User: What surface of sporulation protein YabP, from Eubacteriales, does this antibody cover? Here are the sequences, each chain numbered straight along from its first residue.
Target, YabP: MGFLEKLIRKKAPNGATAKRSRAMELHGQAIKYVTERVDENDNVVGRGGSISVRNGELLLFSSDKILLRADIASLDASYLLSGDGVVLTAPNLEEEGKERRYVAYFVYYRK
Starting antibody, heavy and light variable domains: VH: EVQLVESGGGLVQPGGSLRLSCAASEFNFKVYDMSWVRQAPGKGLEWVSVIGYKGSTRYADSVKGRFTISRDNSKNTLYLQMNSLRAEDTGVYYCARDLHGMPLYWGQGTLVTVSS VL: DIQMTQSPSSLSASVGDRVTITCQASQDVEGYRNWYQQKPGKAPKLLIFDVKSLRTGVPSRFSASGSGTDFTFTISSLQPEDIATYYCHQNNSSRVTFGQGTRLEIK

Co-folded model of the target and the binder:
Amino acid sequence: MGFLEKLIRKKAPNGATAKRSRAMELHGQAIKYVTERVDENDNVVGRGGSISVRNGELLLFSSDKILLRADIASLDASYLLSGDGVVLTAPNLEEEGKERRYVAYFVYYRK
Amino acid sequence: EVQLVESGGGLVQPGGSLRLSCAASEFNFKVYDMSWVRQAPGKGLEWVSVIGYKGSTRYADSVKGRFTISRDNSKNTLYLQMNSLRAEDTGVYYCARDLHGMPLYWGQGTLVTVSS
Amino acid sequence: DIQMTQSPSSLSASVGDRVTITCQASQDVEGYRNWYQQKPGKAPKLLIFDVKSLRTGVPSRFSASGSGTDFTFTISSLQPEDIATYYCHQNNSSRVTFGQGTRLEIK
Repeated sequence: MGFLEKLIRKKAPNGATAKRSRAMELHGQAIKYVTERVDENDNVVGRGGSISVRNGELLLFSSDKILLRADIASLDASYLLSGDGVVLTAPNLEEEGKERRYVAYFVYYRK
Repeated sequence: EVQLVESGGGLVQPGGSLRLSCAASEFNFKVYDMSWVRQAPGKGLEWVSVIGYKGSTRYADSVKGRFTISRDNSKNTLYLQMNSLRAEDTGVYYCARDLHGMPLYWGQGTLVTVSS
Repeated sequence: DIQMTQSPSSLSASVGDRVTITCQASQDVEGYRNWYQQKPGKAPKLLIFDVKSLRTGVPSRFSASGSGTDFTFTISSLQPEDIATYYCHQNNSSRVTFGQGTRLEIK
């Protein structure tokens, strides 16, 4: 079991395809608000909005602007354990690649 | 607030040329795609061209080979070189900040009239 | 190119009416479809993107739905400021296309 599972993990599926599929799960998701942790404080940096995925990029719309525009190949999108949001970590193309880490909280209805 | 101001429109004979400019301000121009969309008098919207922030270009079939989109990031300016103009090119030309083929912010347009 | 055909081409309705505009694509556009509003003498503006996502500041009376090649745009209760031409739009393919527009007027 462990040896074969180690080999299977070394043959992990195409990373680009898996990242795109995971990003597409977020496409059209309505957003309640977005936070950014600075030191030990969570700051609200956006209210309302949605996530859009197109042309290999993920866009986080909030507060009437694009808070994050990320190449999916460079994006880490990790759901909160609660299931009510997603942590997005990526170089932000809106800011010439500055690294950003945002938590986007979902509105409770499905897209 | 995003500002886009088109200029360079006017009256031109068929077969002539015009160069449109779009001055961009109040945003970081060099990280955004830019596009041109036109509208014939009393008619609907027609996508014309897009230039990516990395420099890639795409054109509608109706203008390919005649129009050239370009940008100068040092001047925050988008251009459309229009050659071999035809009567059907008549319309208002809008500059737009684009998101993968989805114009988000629009200028007020400049009128191009192609008439003998 | 993907053809986008809107219906109706023009529509007259009273304040408070439910207004419905339809759009049909010649091919599946896979959820990359949008709706624009253009008021007389103004540049267009995006209302709804990626099927049904409202731009920030767009009133909740605006909505959109549909799947495959058939899409619907709805104003649940028409207001005087909604007088405009509405365009469906797709950006799924290498070619971007707009519908021909639906002109909406108040009776």

Advisor: It covers a mostly charged face. Strands present R54, E57, L59 and R69, and nearby loops add N55, D64, E94 and E96, so acids and arginines surround a small greasy spot at L59 and F61. Heavy K30, V31 and Y32 meet R69, E94 and E96; heavy L99 and H100 cover the middle; light Y32, D50, R55 and T56 hold R54 and D64. Structures and binding effects alike are inferred here by computation, not observed.

User: Take heavy Y32F, heavy H100R and light Y32F together. What is at stake?

Advisor: Heavy Y32 hydrogen-bonds to target E94, heavy H100 to N55 and E57, and light Y32 to the backbone of V53. The triple mutant scores below the start, which remains the running best. Its pose is too uncertain to read new contacts. One plausible factor is that phenylalanine lacks the hydroxyl tyrosine uses for hydrogen bonds.

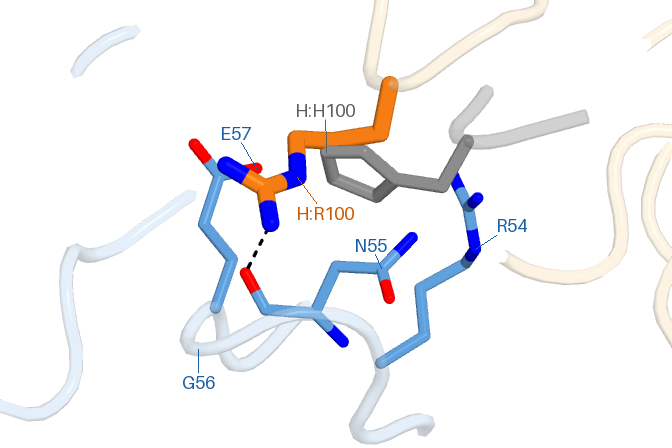
Heavy H100R beside target R54, N55, G56 and E57, with the old side chain gray, the new one orange and the target blue. The close-ups each come from a single predicted structure, whose polar contacts are dashed; only those that persist from model to model count as bonds in the text.

User: And heavy H100R with light D50Y and light T56G?

Advisor: Heavy H100 touches R54, N55 and E57. Light D50 forms a salt bridge with R54 and a hydrogen bond to S52, while light T56 rests on D64. Predicted affinity decreases, so the start stays. The new contacts can't be read reliably, but D50Y removes a negative charge facing R54, a likely cost.

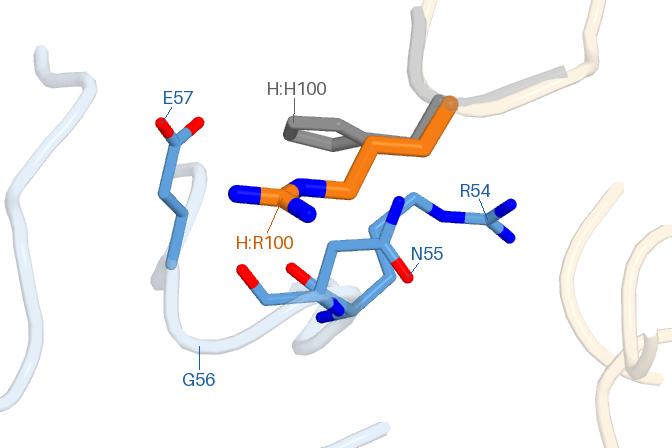
Heavy H100R laid onto the earlier design's pose, near target R54, N55, G56 and E57.

User: Next, heavy H100L plus light G31D.

Advisor: Heavy H100 has the same packing and hydrogen bonds as before; light G31 only grazes target H27. This mutant is predicted to bind worse and is dropped. No dependable pose shows why, though leucine can't replace histidine's side-chain hydrogen bonds. The pair alone doesn't say which edit hurts.

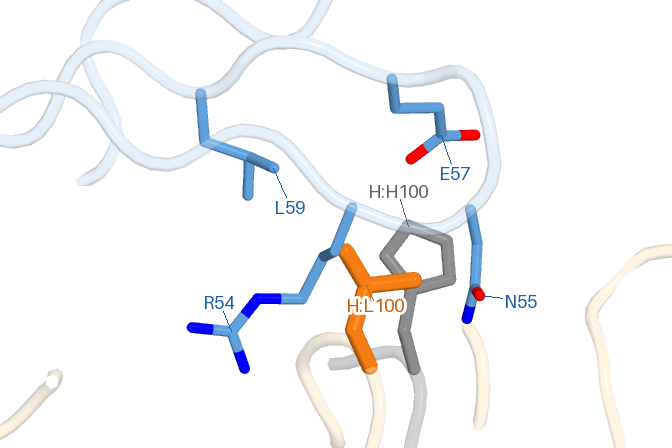
Heavy H100L near target R54, N55, E57 and L59.

User: What about heavy Y53R with light S53T?

Advisor: Both old residues make only glancing contact: heavy Y53 with E57, R69 and L93, light S53 with G28 and S50. Computed binding goes down, and the start is kept. The modelled contacts are too unsure to explain it; an arginine here could meet attraction from E57 but repulsion from R69.

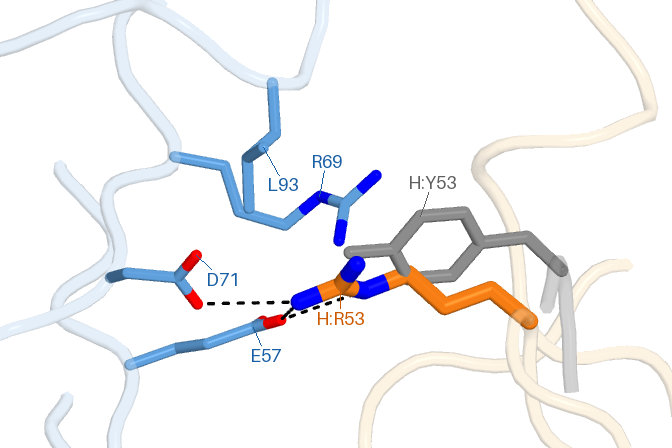
Heavy Y53R near target E57, R69, D71 and L93.

User: Now a single edit, heavy V31Y.

Advisor: Heavy V31 hydrogen-bonds to R69 through its own backbone, and its side chain lies against E94. Alone, the edit is predicted to diminish binding, so V31 stays. The pose is unreliable; perhaps the much larger tyrosine fits poorly beside the neighbors it has here.

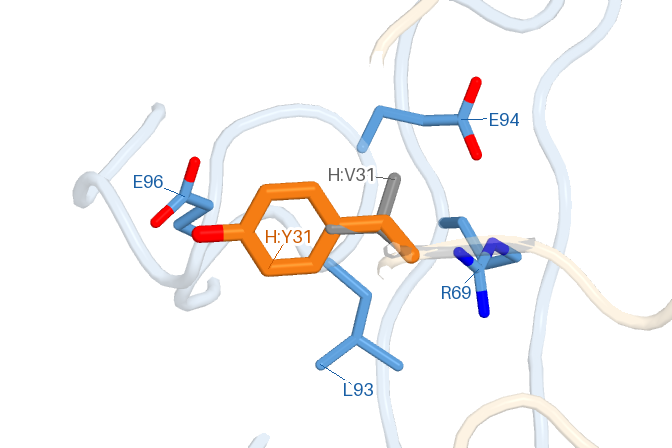
Heavy V31Y laid onto the earlier design's pose, near target R69, L93, E94 and E96.

User: Heavy H100L by itself?

Advisor: This isolates the loss of histidine's contacts with R54, N55 and E57. The mutant scores below the running best, and H100 stays. Although the new pose is doubtful, the likely reason is polarity: leucine offers no side-chain hydrogen bond to N55 or E57.

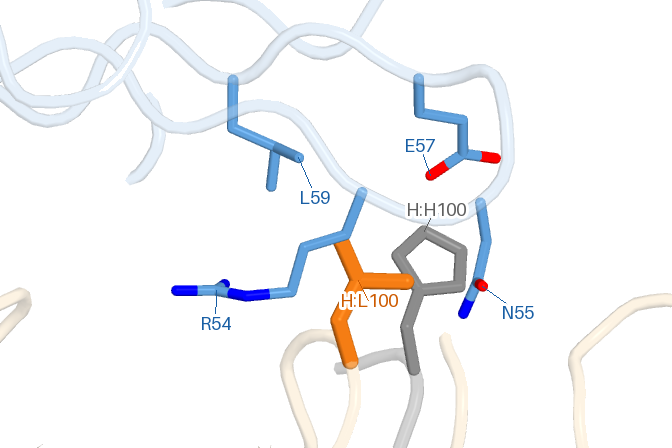
Heavy H100L alone, near target R54, N55, E57 and L59.

User: And light G31D by itself?

Advisor: Light G31 just brushes H27. With this edit, predicted affinity increases, and D31 is carried forward in the new running best. D31 still only brushes H27, and heavy M102 loses its packing on R54, so the contacts don't account for the gain. A negative charge near a histidine may help a little.

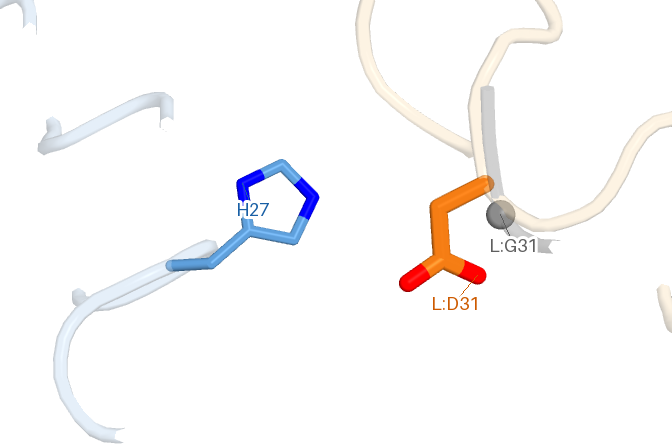
Light G31D near target H27.

User: On that background, try heavy V31Y with light K52T.

Advisor: Heavy V31 keeps its backbone bond to R69 and its place against E94; light K52 has no lasting target contact. The mutant scores far below the running best, which is unchanged. Without a trustworthy pose, the size of the drop is unexplained, and the pair can't divide the blame.

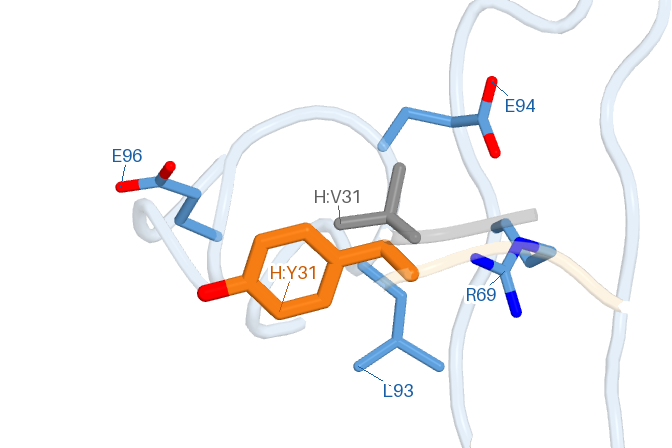
Heavy V31Y near target R69, L93, E94 and E96.

User: Heavy V31Y, heavy Y32N and heavy M102R together?

Advisor: V31 touches R69 and E94, Y32 packs on and hydrogen-bonds to E94, and M102 now merely skims R54. The triple is predicted to bind worse and isn't kept. Its pose is unclear, but M102R would put a positive charge near R54, a possible source of repulsion.

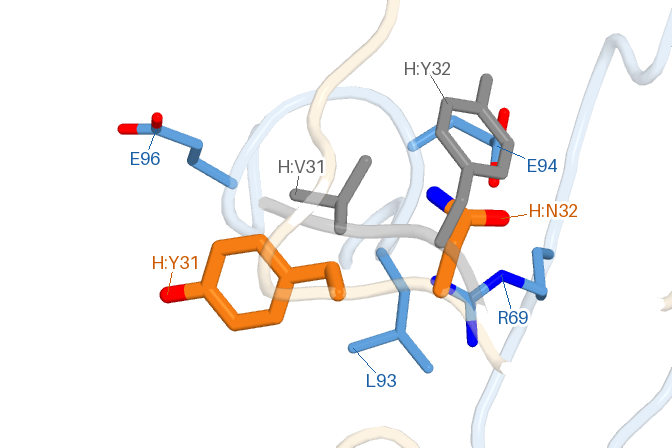
Heavy V31Y+Y32N near target R69, L93, E94 and E96.

User: Heavy Y32N+H100L?

Advisor: Here Y32 holds E94, while H100 packs on R54, N55 and E57 and hydrogen-bonds to E57. Computed binding goes down by a large margin, leaving the running best in place. No new contacts can be trusted. Asparagine gives up an aromatic ring and leucine a polar one, so both ends of the heavy-chain contact may weaken.

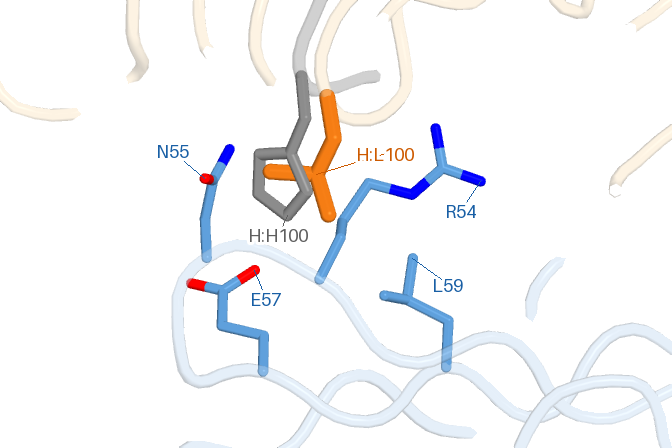
Heavy H100L, from the Y32N+H100L mutant, near target R54, N55, E57 and L59.

User: Now heavy V31Y, heavy Y53R and light S53T at once.

Advisor: V31 holds R69 and E94, heavy Y53 hydrogen-bonds to E57, and light S53 grazes S50. Predicted affinity increases strongly, and all three edits are carried forward. Heavy Y31 keeps the backbone bond to R69, packs on L93 and E96, and hydrogen-bonds to E96's backbone. Heavy R53 forms salt bridges with E57 and D71, despite sitting near R69, and heavy K54 also pairs with D71. Heavy K30 loses E96, and heavy Y32 trades E94 for R69. Opposite charges probably help, but the gain belongs to the group.

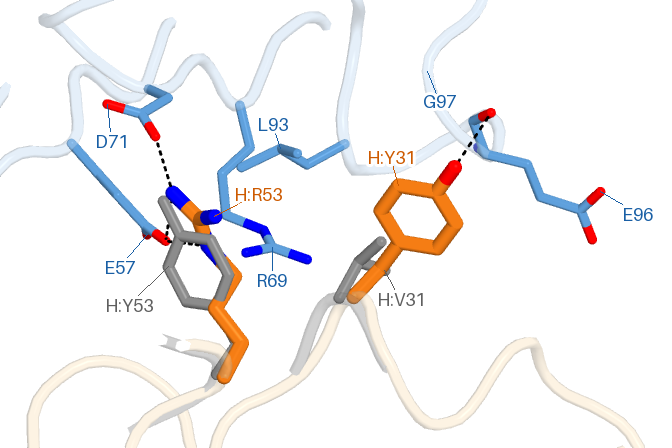
Heavy V31Y+Y53R near target E57, R69, D71, L93, E96 and G97, with the old binder laid onto the new pose.

User: Light Y32S with light N92I?

Advisor: Light Y32 packs on R54, which light N92 barely reaches. The mutant scores level with the running best, so neither edit is adopted. S32 hydrogen-bonds to R54 and I92 still only skims it; a polar contact may stand in for the lost aromatic one.

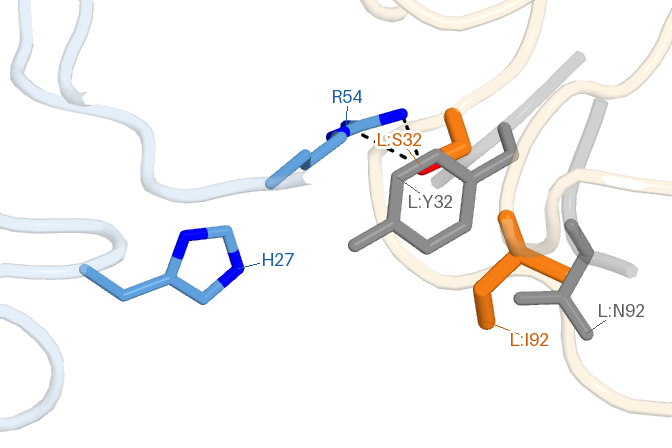
Light Y32S+N92I near target H27 and R54.

User: Heavy Y32F, light T56I and light N91S?

Advisor: Heavy Y32 now packs on R69, light T56 hydrogen-bonds to the backbone of D64, and light N91 bonds to R54 through its own backbone. The triple is predicted to bind far worse and is discarded. The pose is unreliable, but isoleucine's side chain can't make the hydrogen bond threonine makes to D64.

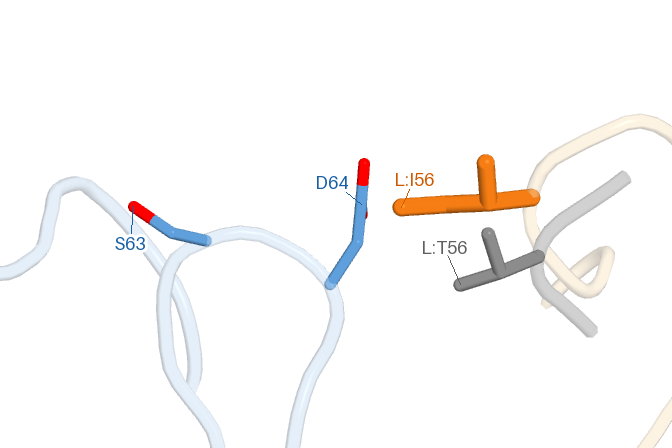
Light T56I laid onto the earlier design's pose, near target S63 and D64.

User: Heavy H100L with light R95P?

Advisor: H100 packs on R54, N55 and L59 and hydrogen-bonds to E57; light R95 makes no firm target contact. This mutant scores far below the running best, which stands. The new contacts are uncertain. Losing histidine's polar link to E57 fits the drop, though proline's rigidity may also matter.

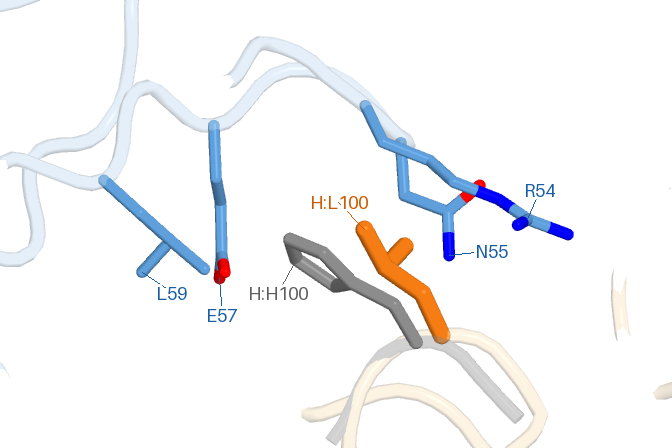
Heavy H100L laid onto the earlier design's pose, near target R54, N55, E57 and L59.

User: Heavy F29L with light V96Y?

Advisor: Neither old residue has a steady target contact. Together the edits are predicted to boost binding, and both are carried forward. L29 still makes no steady contact, Y96 just reaches R54, and heavy N28 loses its packing on E96. That explains little; an aromatic ring near an arginine may help, but the edits aren't separated.

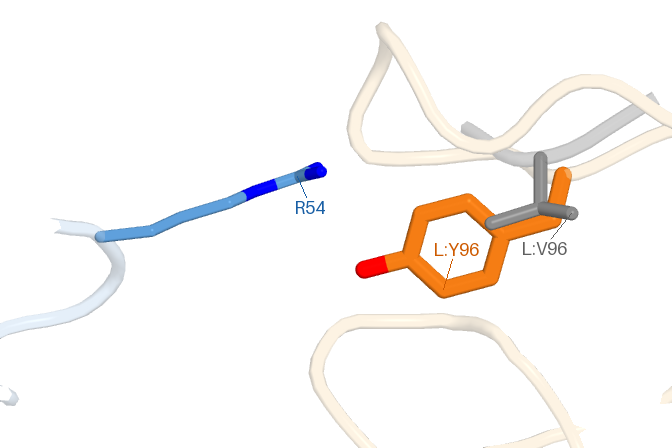
Light V96Y near target R54.

User: Heavy L99V, heavy H100L and heavy M102R?

Advisor: L99 packs on L59, H100 holds R54, N55, L59 and E57, and M102 has no steady contact. Predicted affinity decreases sharply, so the running best remains. The binder shifts: V99 packs on L59 and I66, L100 on S52, R54, E57 and L59, and R102 hardly touches S52 and L59. Y31 loses its bond to E96's backbone, and light T56 its bond to D64's. More greasy packing apparently doesn't repay the lost polar contacts.

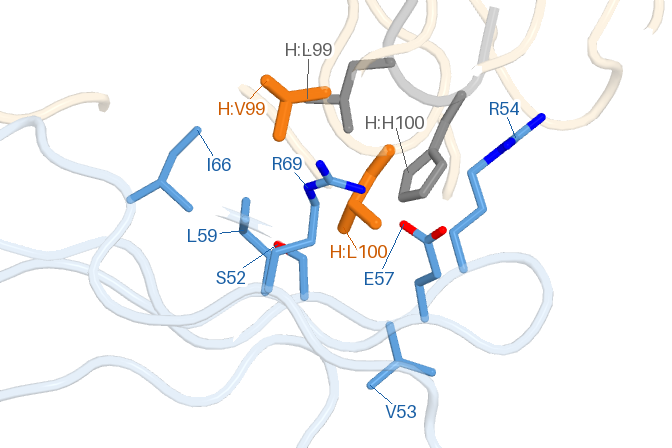
Heavy L99V+H100L near target S52, V53, R54, E57, L59, I66 and R69.

User: And heavy Y32N+H100L again, on this newer background?

Advisor: Y32 packs on R69, and H100 keeps its packing and its bond to E57. The double mutant is predicted to bind far worse and is rejected. N32 hydrogen-bonds to R69 and L100 packs on R54 and L59, but the bond to E57 is gone. Heavy R97 gains a salt bridge with E94 yet sits near R69. The lost histidine polarity is again a likely contributor.

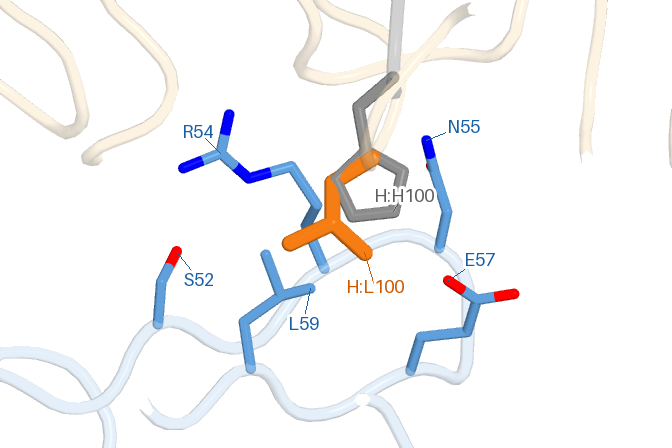
Heavy H100L, from the Y32N+H100L mutant, near target S52, R54, N55, E57 and L59.

User: So which design finishes as the best?

Advisor: The one carrying heavy F29L+V31Y+Y53R and light G31D+S53T+V96Y. It scores far above the start.
Final antibody, heavy and light variable domains: VH: EVQLVESGGGLVQPGGSLRLSCAASEFNLKYYDMSWVRQAPGKGLEWVSVIGRKGSTRYADSVKGRFTISRDNSKNTLYLQMNSLRAEDTGVYYCARDLHGMPLYWGQGTLVTVSS VL: DIQMTQSPSSLSASVGDRVTITCQASQDVEDYRNWYQQKPGKAPKLLIFDVKTLRTGVPSRFSASGSGTDFTFTISSLQPEDIATYYCHQNNSSRYTFGQGTRLEIK

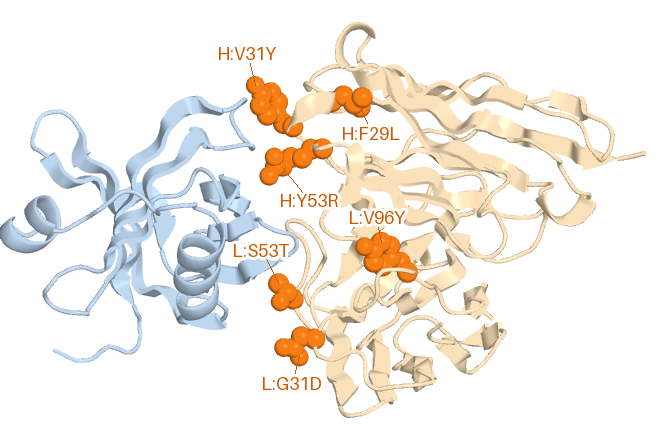
The whole final complex, with target pale blue, binder pale orange and the changed side chains as orange spheres.

User: What does this target want from a binder, then?

Advisor: The predictions favor matching its charges and keeping polar side chains where they already bond. Heavy 100 is the clearest case: histidine meets R54, N55, L59 and E57, leucine is predicted worse alone and in every combination, and arginine appears only in losing groups. Beside it, heavy L99 supplies a greasy contact for L59.

At heavy 53 and 54, positive side chains suit E57 and D71. Heavy 31 favors a tyrosine against L93 and E96, but only in the right company: Y31 without R53 scores lower, as does R53 without Y31, though the backgrounds differ. Heavy 32 is best left as tyrosine, since phenylalanine and asparagine appear only in losing mutants, never alone.

On the light chain, aspartate at 31 helps by itself, for reasons the contacts leave open. T56 offers a small polar group to D64, and N91 reaches R54 through its backbone; replacements at both sit only in losing groups. Position 32 looks more tolerant, as serine came out level alongside N92I.

What to avoid, then, is trading polar contacts for grease at the center, adding positive charge beside R54 without an acid to pair with, and judging a bulky edit apart from its neighbors.